# Mutating a minibinder against a Xanthomonadaceae histidine kinase

The target was a histidine kinase from Xanthomonadaceae, possibly a single domain of it.

Target sequence: MDPSARADGEFRQWMHRLRNELNGVAMATAAAAALLDAGAPPEQVARNLGRAQDACRRCRDLLQDVPEPGP

Starting binder, the first template: MSEAELLAEFARELHRALAGEELDLDEILEIIAKYRKKFKEIDPDSDDINELIDEFYGGIKGIRRLFKRLKKKIKKKKKKKKKGKKK

Structure prediction before any mutation:
């Protein structure tokens, strides 16, 4: 297998995983915003923001092992 | 600087900022904004990386905005209880 093709595939998989975690951030912040607008208890809003922060920490882990982007 | 080298630098800086017990959202946004500009200077048409950075920036900015709104509502509730509860 061509090393450049393998590296490009690894980079695209890494991008997919990172974007998946960022989708999780977007969903959790949307839930927190809806709860805040509805006047929900601050604890419930904070739990959803915590989920967003947890997704950010998973992004941190992905950032530690960045594959080289393809051509 | 190559795109690959810039990406490695971005990842290293962002990993450091995300390593703390609490996330310093202002610092994280500054890092993302810095590299967002740098990536656009190298390749303004790189849809994959630019879109990823924009999504990262928007996500962190959204979190920061909601924390600010939540803190503001908590302070407003405390103020009303202390000052104007008689009304």
């Amino acid at each position: 297998m061509d090393p450049s093709a393998r590296a490009d595939g690894e980079f695209r998989q890494w991008m997919h995983r990172l974007r998946n975690e960022l989708n999780g951030v977007a969903m959790a912040t949307a839930a927190a915003a809806a709860l805040l607008d509805a006047g929900a208890p601050p604890e419930q809003v904070a739990r959803n923001l915590g989920r967003a922060q947890d997704a950010c920490r998973r992004c941190r882990d992905l950032l530690q092992d960045v594959p080289e982007p393809g051509p | 600087m190559s795109e690959a080298e810039l990406l490695a630098e971005f990842a290293r800086e962002l990993h450091r900022a995300l390593a703390g017990e609490e996330l310093d959202l202002d610092e994280i946004l500054e890092i993302i904004a810095k590299y967002r500009k740098k990536f656009k200077e190298i390749d303004p048409d790189s849809d994959d990386i630019n879109e990823l950075i924009d999504e990262f920036y928007g996500g962190i900015k959204g979190i920061r905005r909601l924390f600010k709104r939540l803190k503001k509502k908590i302070k407003k509730k405390k103020k009303k209880k202390k000052k104007g509860k008689k009304k």

Every structure and binding effect described here was predicted by computation, not measured.

## Mutant 1

Changing Phe67 to Gln and Arg69 to Phe in the binder's third helix was predicted to be harmful. Phe67 had rested against target Leu49 and Gln53, while Arg69 had contacted target Leu36 and formed a salt bridge with Asp37. The mutant could not be placed reliably, and losing either the hydrophobic ring or the charge pair may have been responsible.

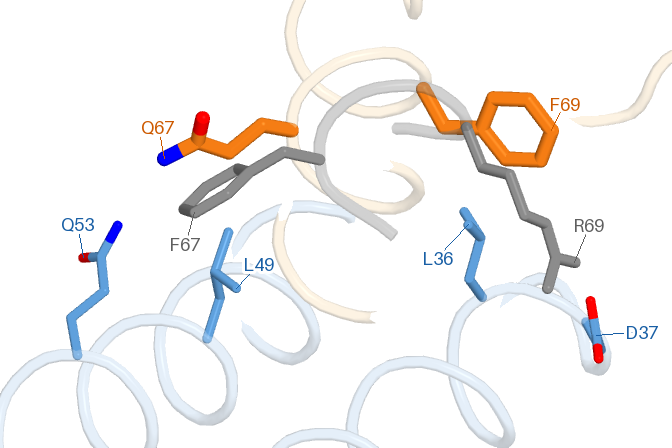
Phe67 to Gln and Arg69 to Phe with target Leu36, Asp37, Leu49 and Gln53, showing old side chains in gray, new ones in orange and target residues in blue. These views use one predicted model apiece and draw its polar contacts as dashes; only those that persist from model to model count as bonds in the text.

## Mutant 2

With Ala19 to Ser in the first helix and Gly59 to Ala in the third, the modelled interface improved greatly. Residue 19 only grazed target Arg60 in either form, whereas the new methyl group at 59 settled against target Val25, which glycine had scarcely reached. Alanine also favors helices, making it the likelier contributor, although the mutations were not separated and some contacts shifted elsewhere. Both entered the template.

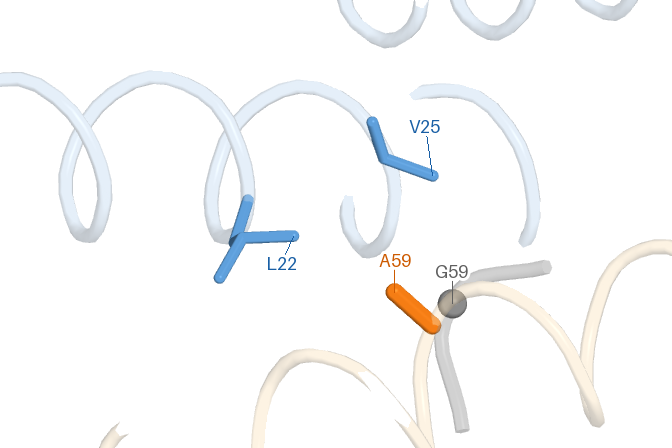
Gly59 to Ala with target Leu22 and Val25.

## Mutant 3

Glu51 to Asp, in the third helix, was predicted to be harmless, though no gain. The shorter acid gave up a salt bridge with target Arg19, suggesting that this charge pair mattered little. The template kept Glu51.

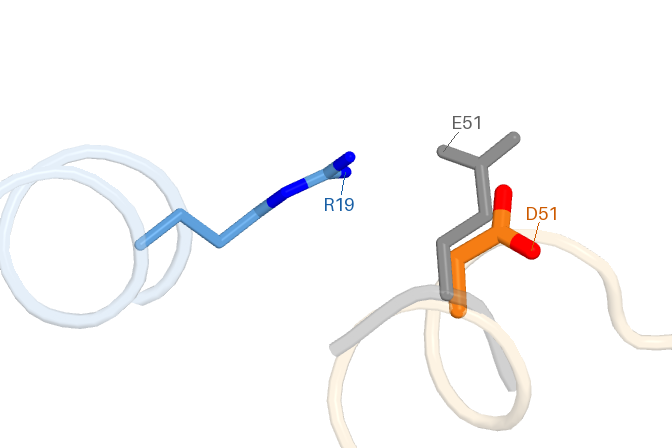
Glu51 to Asp with target Arg19.

## Mutant 4

The pairing of Leu70 to Trp with Lys73 to Ile underperformed badly in silico. Both original residues, late in the third helix, had leaned on target Leu36, and no dependable complex emerged without them. The large indole or the branched isoleucine may have fitted poorly there.

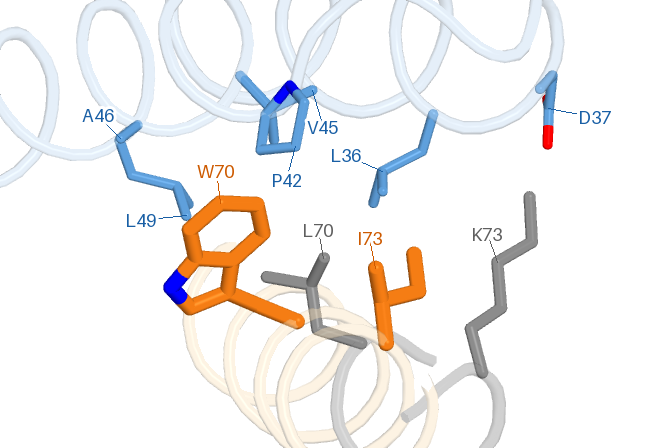
Leu70 to Trp and Lys73 to Ile with target Leu36, Asp37, Pro42, Val45, Ala46 and Leu49.

## Mutant 5

Ala11 to Leu together with Ile49 to Leu was predicted to weaken binding sharply. Ala11, in the first helix, had sat against target Leu63, and Ile49, in the third, against target Phe11. The mutant's position was uncertain. Since both residues stayed hydrophobic, size or shape was the more plausible problem.

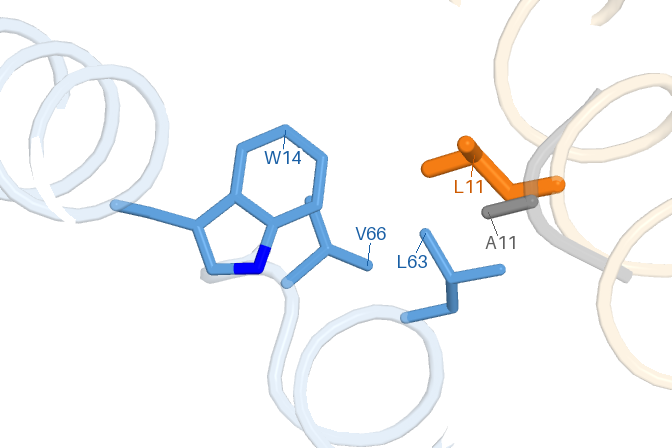
Ala11 to Leu with target Trp14, Leu63 and Val66.

## Mutant 6

The modelled interface deteriorated on changing Gly62 to Ala in the third helix. Both residues made only marginal contact with target Thr29, so the contacts did not explain the loss. Glycine stayed.

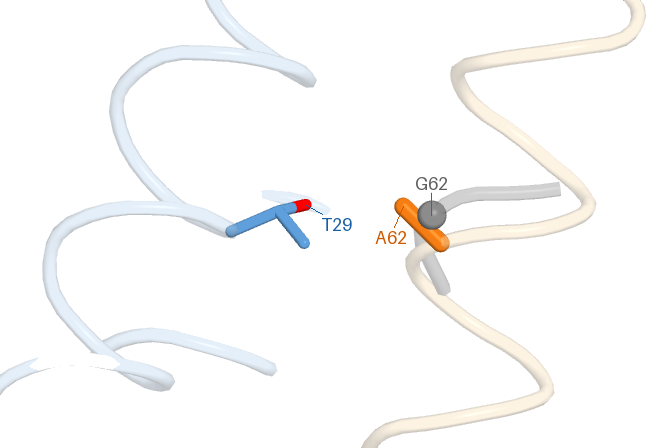
Gly62 to Ala with target Thr29.

## Mutant 7

Glu51 to Ala combined with Leu66 to Trp was predicted to be very harmful. In the template, Glu51 had paired with target Arg19, and Leu66, in the third helix, had nestled among target Thr29, Ala32, Ala33 and Leu49. The mutant bound in a different arrangement, with Trp66 against target Phe11, Leu63 and Val66, and Ala51 brushing target Gln53. Tryptophan was perhaps too large for the original site, though its effect was not isolated.

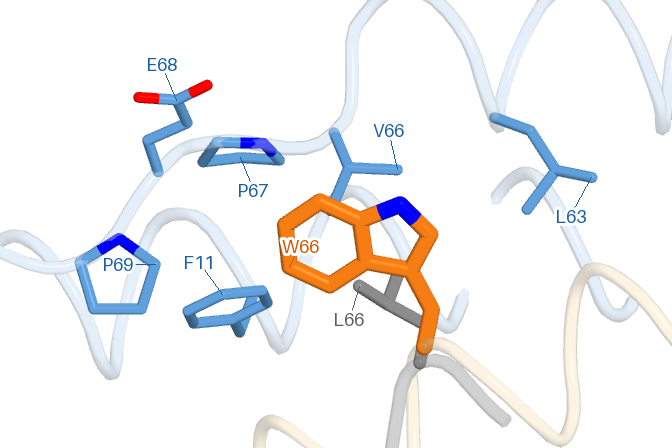
Leu66 to Trp, with the old binder laid onto the new pose, beside target Phe11, Leu63, Val66, Pro67, Glu68 and Pro69.

## Mutant 8

A mutant carrying Ala59 to Met and Leu66 to Ile fell far below the template in silico. It gave no trustworthy binding mode. Methionine may have crowded target Val25, where alanine had fitted, or isoleucine's branch near the backbone may have suited the site around target Thr29 and Ala33 poorly.

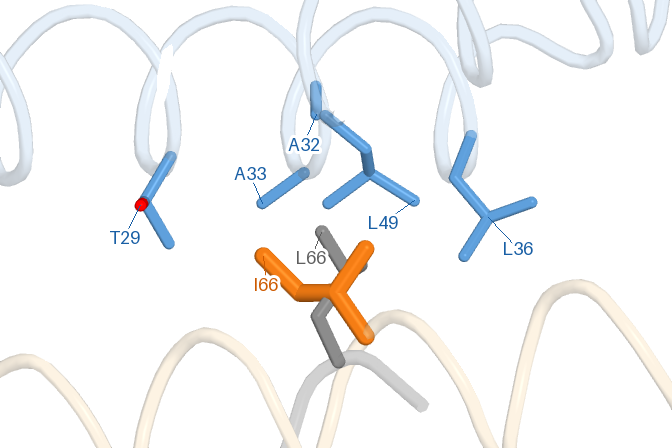
Leu66 to Ile with target Thr29, Ala32, Ala33, Leu36 and Leu49.

## Mutant 9

On its own, Ala11 to Leu was predicted to weaken binding severely. Again the binder could not be positioned with confidence, so this mutation was enough to account for mutant 5. The first helix probably lay too close to target Leu63 to admit a leucine.

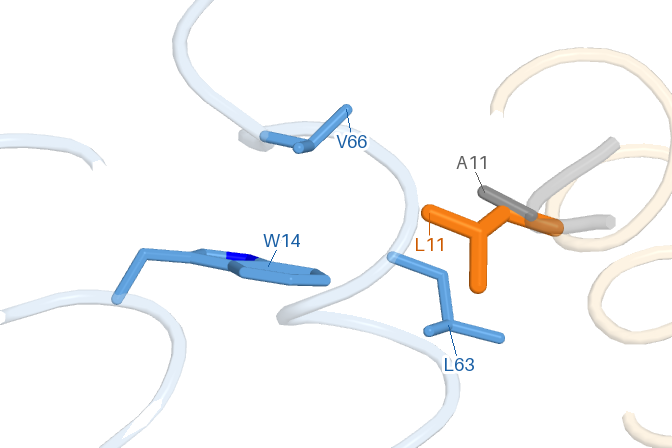
Ala11 to Leu with target Trp14, Leu63 and Val66.

## Mutant 10

Leu66 to Phe made the modelled interface deteriorate substantially. The ring kept all of leucine's partners and also reached target Leu36 and Val45, while binder Arg69 lost its contact with Leu36. A wider reach was therefore no guarantee of a better fit, and the ring may have wedged the helices apart.

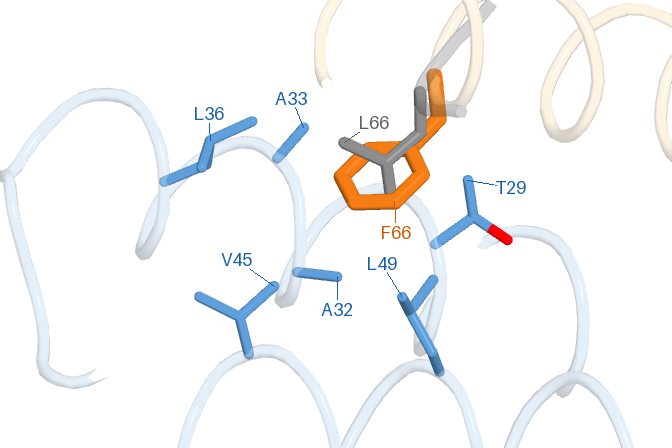
Leu66 to Phe with target Thr29, Ala32, Ala33, Leu36, Val45 and Leu49.

## Mutant 11

Predicted binding became much weaker with Leu52 to Glu in the third helix. Leucine had covered target Met15 and Leu18, and the mutant yielded no credible complex. Burying a carboxylate against such nonpolar residues costs it its surrounding water, a likely reason for the loss.

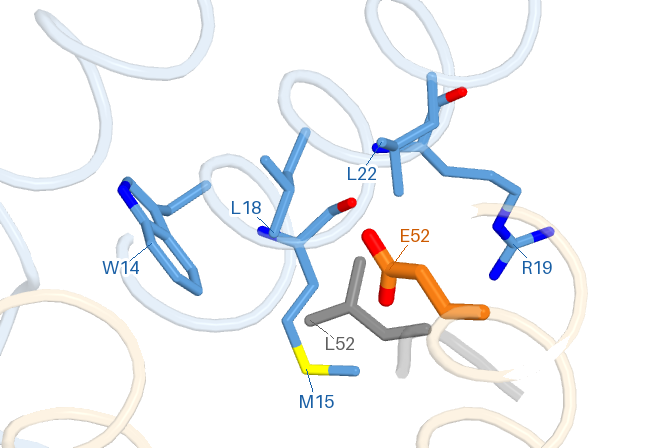
Leu52 to Glu with target Trp14, Met15, Leu18, Arg19 and Leu22.

## Mutant 12

Ala11 to Met plus Arg69 to Phe underperformed by a wide margin in silico. Its placement was unresolved. It put a long side chain where alanine had met target Leu63 and removed the charge that had paired with target Asp37, and either could have done the damage.

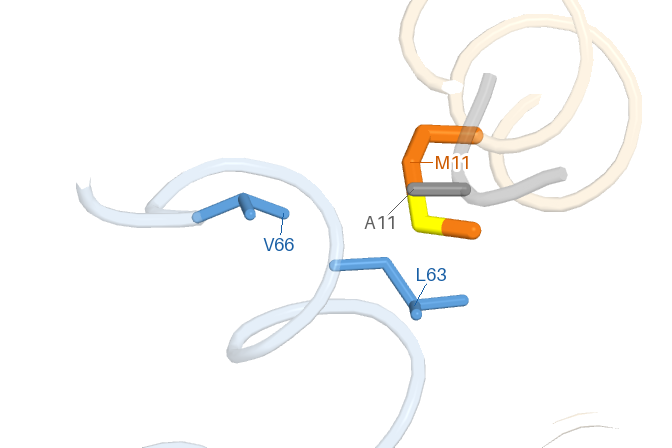
Ala11 to Met with target Leu63 and Val66.

## Mutant 13

Shortening Glu55 to Asp in the third helix was predicted to be harmful. The salt bridge with target Arg19 survived, but the side chain no longer lay snugly against that arginine. This suggested that length and nonpolar contact counted here, and aspartate's lower helix propensity may have added to the cost.

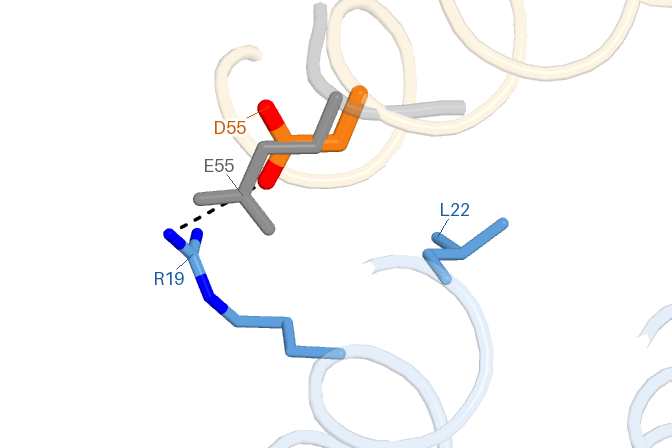
Glu55 to Asp with target Arg19 and Leu22.

## Mutant 14

Ile63 to Leu, in the third helix, strongly outperformed the template in silico and was carried forward. Isoleucine had pressed against target Val25, whereas leucine only skimmed target Thr29, Leu49, Ala52 and Cys56. Those contacts did not explain the gain, though moving the branch away from the backbone may have eased crowding or steadied the helix.

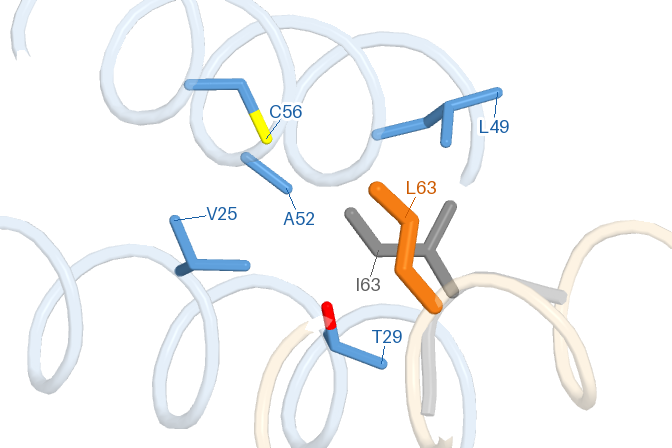
Ile63 to Leu with target Val25, Thr29, Leu49, Ala52 and Cys56.

## Mutant 15

Leu7 to Asn with Phe67 to Leu was predicted to weaken binding. Leu7, in the first helix, had spanned target Phe11, Trp14 and Val66, of which the polar asparagine kept only Phe11. Residue 67 still met target Leu49. The lost hydrophobic cover at 7 was the more visible cause, but the smaller side chain at 67 could also have contributed.

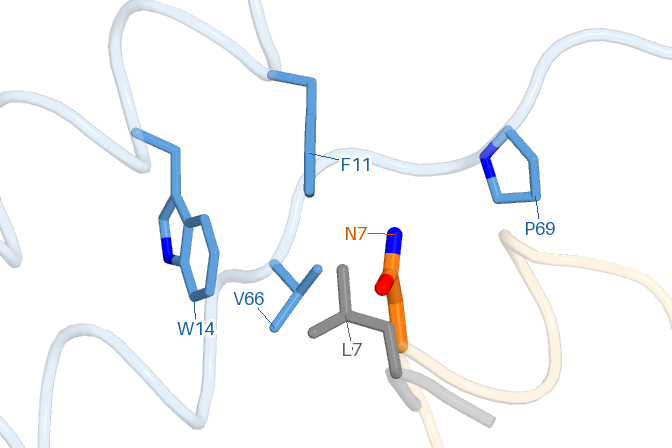
Leu7 to Asn with target Phe11, Trp14, Val66 and Pro69.

## Mutant 16

Ile60 to Met and Arg69 to His, both in the third helix, left the modelled interface about as good as before. Met60 lightly touched target Val25 as well as Cys56, which isoleucine had grazed. His69 kept the contact with target Leu36 but lost the salt bridge with Asp37. That bridge seemed dispensable, unless the methionine compensated, and neither mutation was retained.

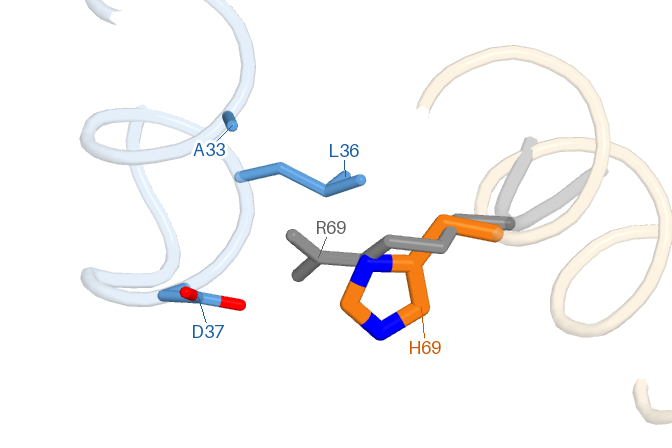
Arg69 to His with target Ala33, Leu36 and Asp37.

## Mutant 17

Introducing Ala11 to Trp and Ser19 to Trp was predicted to be highly harmful. Two bulky rings replaced small residues near target Leu63 and Arg60, respectively, and no reliable arrangement was found. This agreed with tight space at 11, while leaving the effect of Trp19 unknown.

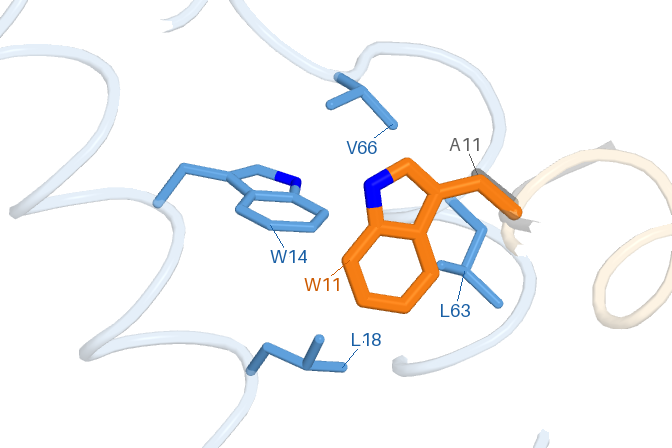
Ala11 to Trp with target Trp14, Leu18, Leu63 and Val66.

## Mutant 18

The combination of Ile49 to Leu and Phe56 to Ala underperformed in silico. Residue 49 stayed at the fringe of target Met15. Phe56, in the third helix, had bridged target Leu18, Leu22 and Leu63, but alanine reached only Leu22. Removing the ring probably left a gap, which a new contact between binder Leu18 and target Cys59 did not offset.

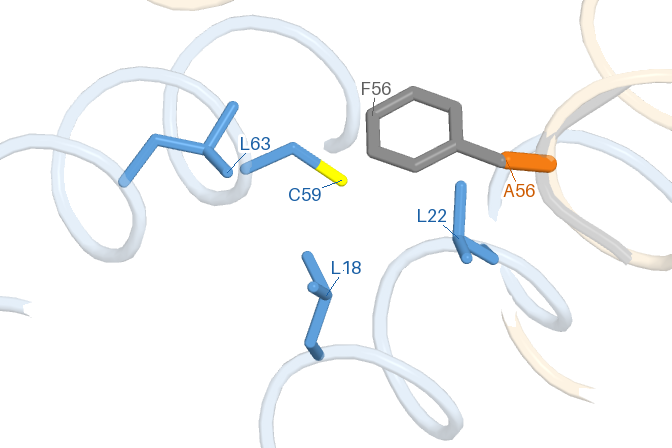
Phe56 to Ala with target Leu18, Leu22, Cys59 and Leu63.

## Mutant 19

Glu55 to Met together with Ile60 to Phe was predicted to be helpful, and both were kept. Methionine gave up the salt bridge with target Arg19 but still lay along it and also reached target Leu22. Phe60 made firm contact with target Cys56, which isoleucine had only brushed. Elsewhere, binder Asp48 gained a salt bridge with target Arg12 as Glu51 lost its bridge with Arg19. Added hydrophobic contact plausibly drove the gain, though neither mutation could be credited alone.

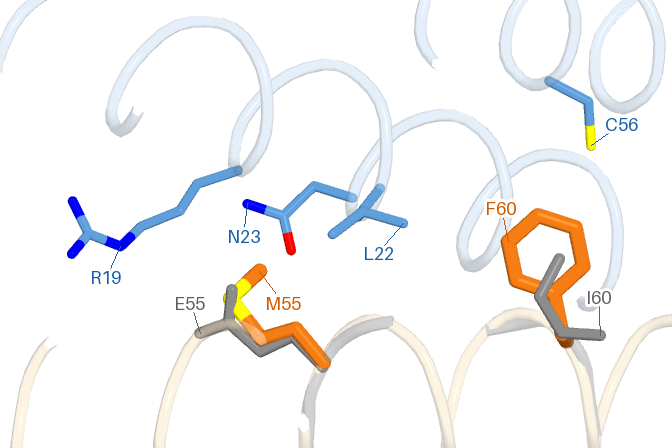
Glu55 to Met and Ile60 to Phe with target Arg19, Leu22, Asn23 and Cys56.

## The final design and the target's preferences

Mutant 19 was the best design overall, carrying Ala19 to Ser, Glu55 to Met, Gly59 to Ala, Ile60 to Phe and Ile63 to Leu. It far outperformed the starting binder in silico, with a confidently predicted interface.

Final sequence: MSEAELLAEFARELHRALSGEELDLDEILEIIAKYRKKFKEIDPDSDDINELIDMFYGAFKGLRRLFKRLKKKIKKKKKKKKKGKKK

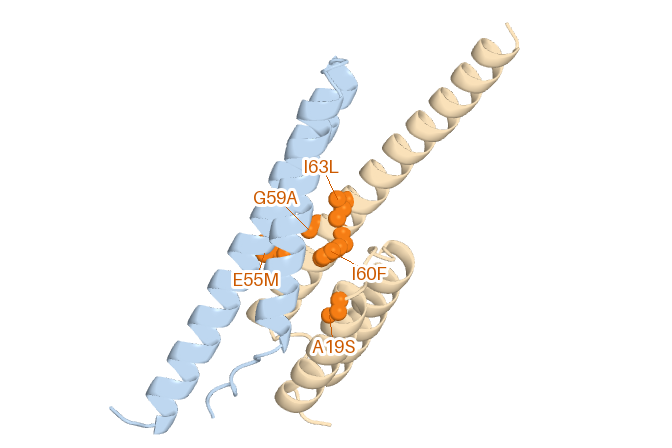
The whole final complex, with the target pale blue, the binder pale orange and side chains differing from the start as orange spheres.

The predictions favored a largely hydrophobic face on the binder's first and third helices. They supported Leu7 against target Phe11, Trp14 and Val66, Leu52 against target Met15 and Leu18, and Phe56 across target Leu18, Leu22 and Leu63. Met55 beside target Arg19 and Leu22, and Phe60 on target Cys56, were favored as a pair. Further along, binder Phe67 covered target Leu49, while binder Arg69, Leu70 and Lys73 gathered around target Leu36.

Size and shape mattered too. The predictions preferred small residues on the binder at 11 (alanine, facing target Leu63), 62 (glycine, near target Thr29) and probably 59 (alanine, facing target Val25). Leucine was favored at both 63 and 66. The salt bridges from binder positions 51, 55 and 69 appeared less important than close nonpolar fit.

The changes the predictions argued against were bulk at binder position 11, an aromatic ring at 66, an acid at 52, shortening to aspartate at 55 and, less certainly, trimming the hydrophobic side chains at 7 and 56.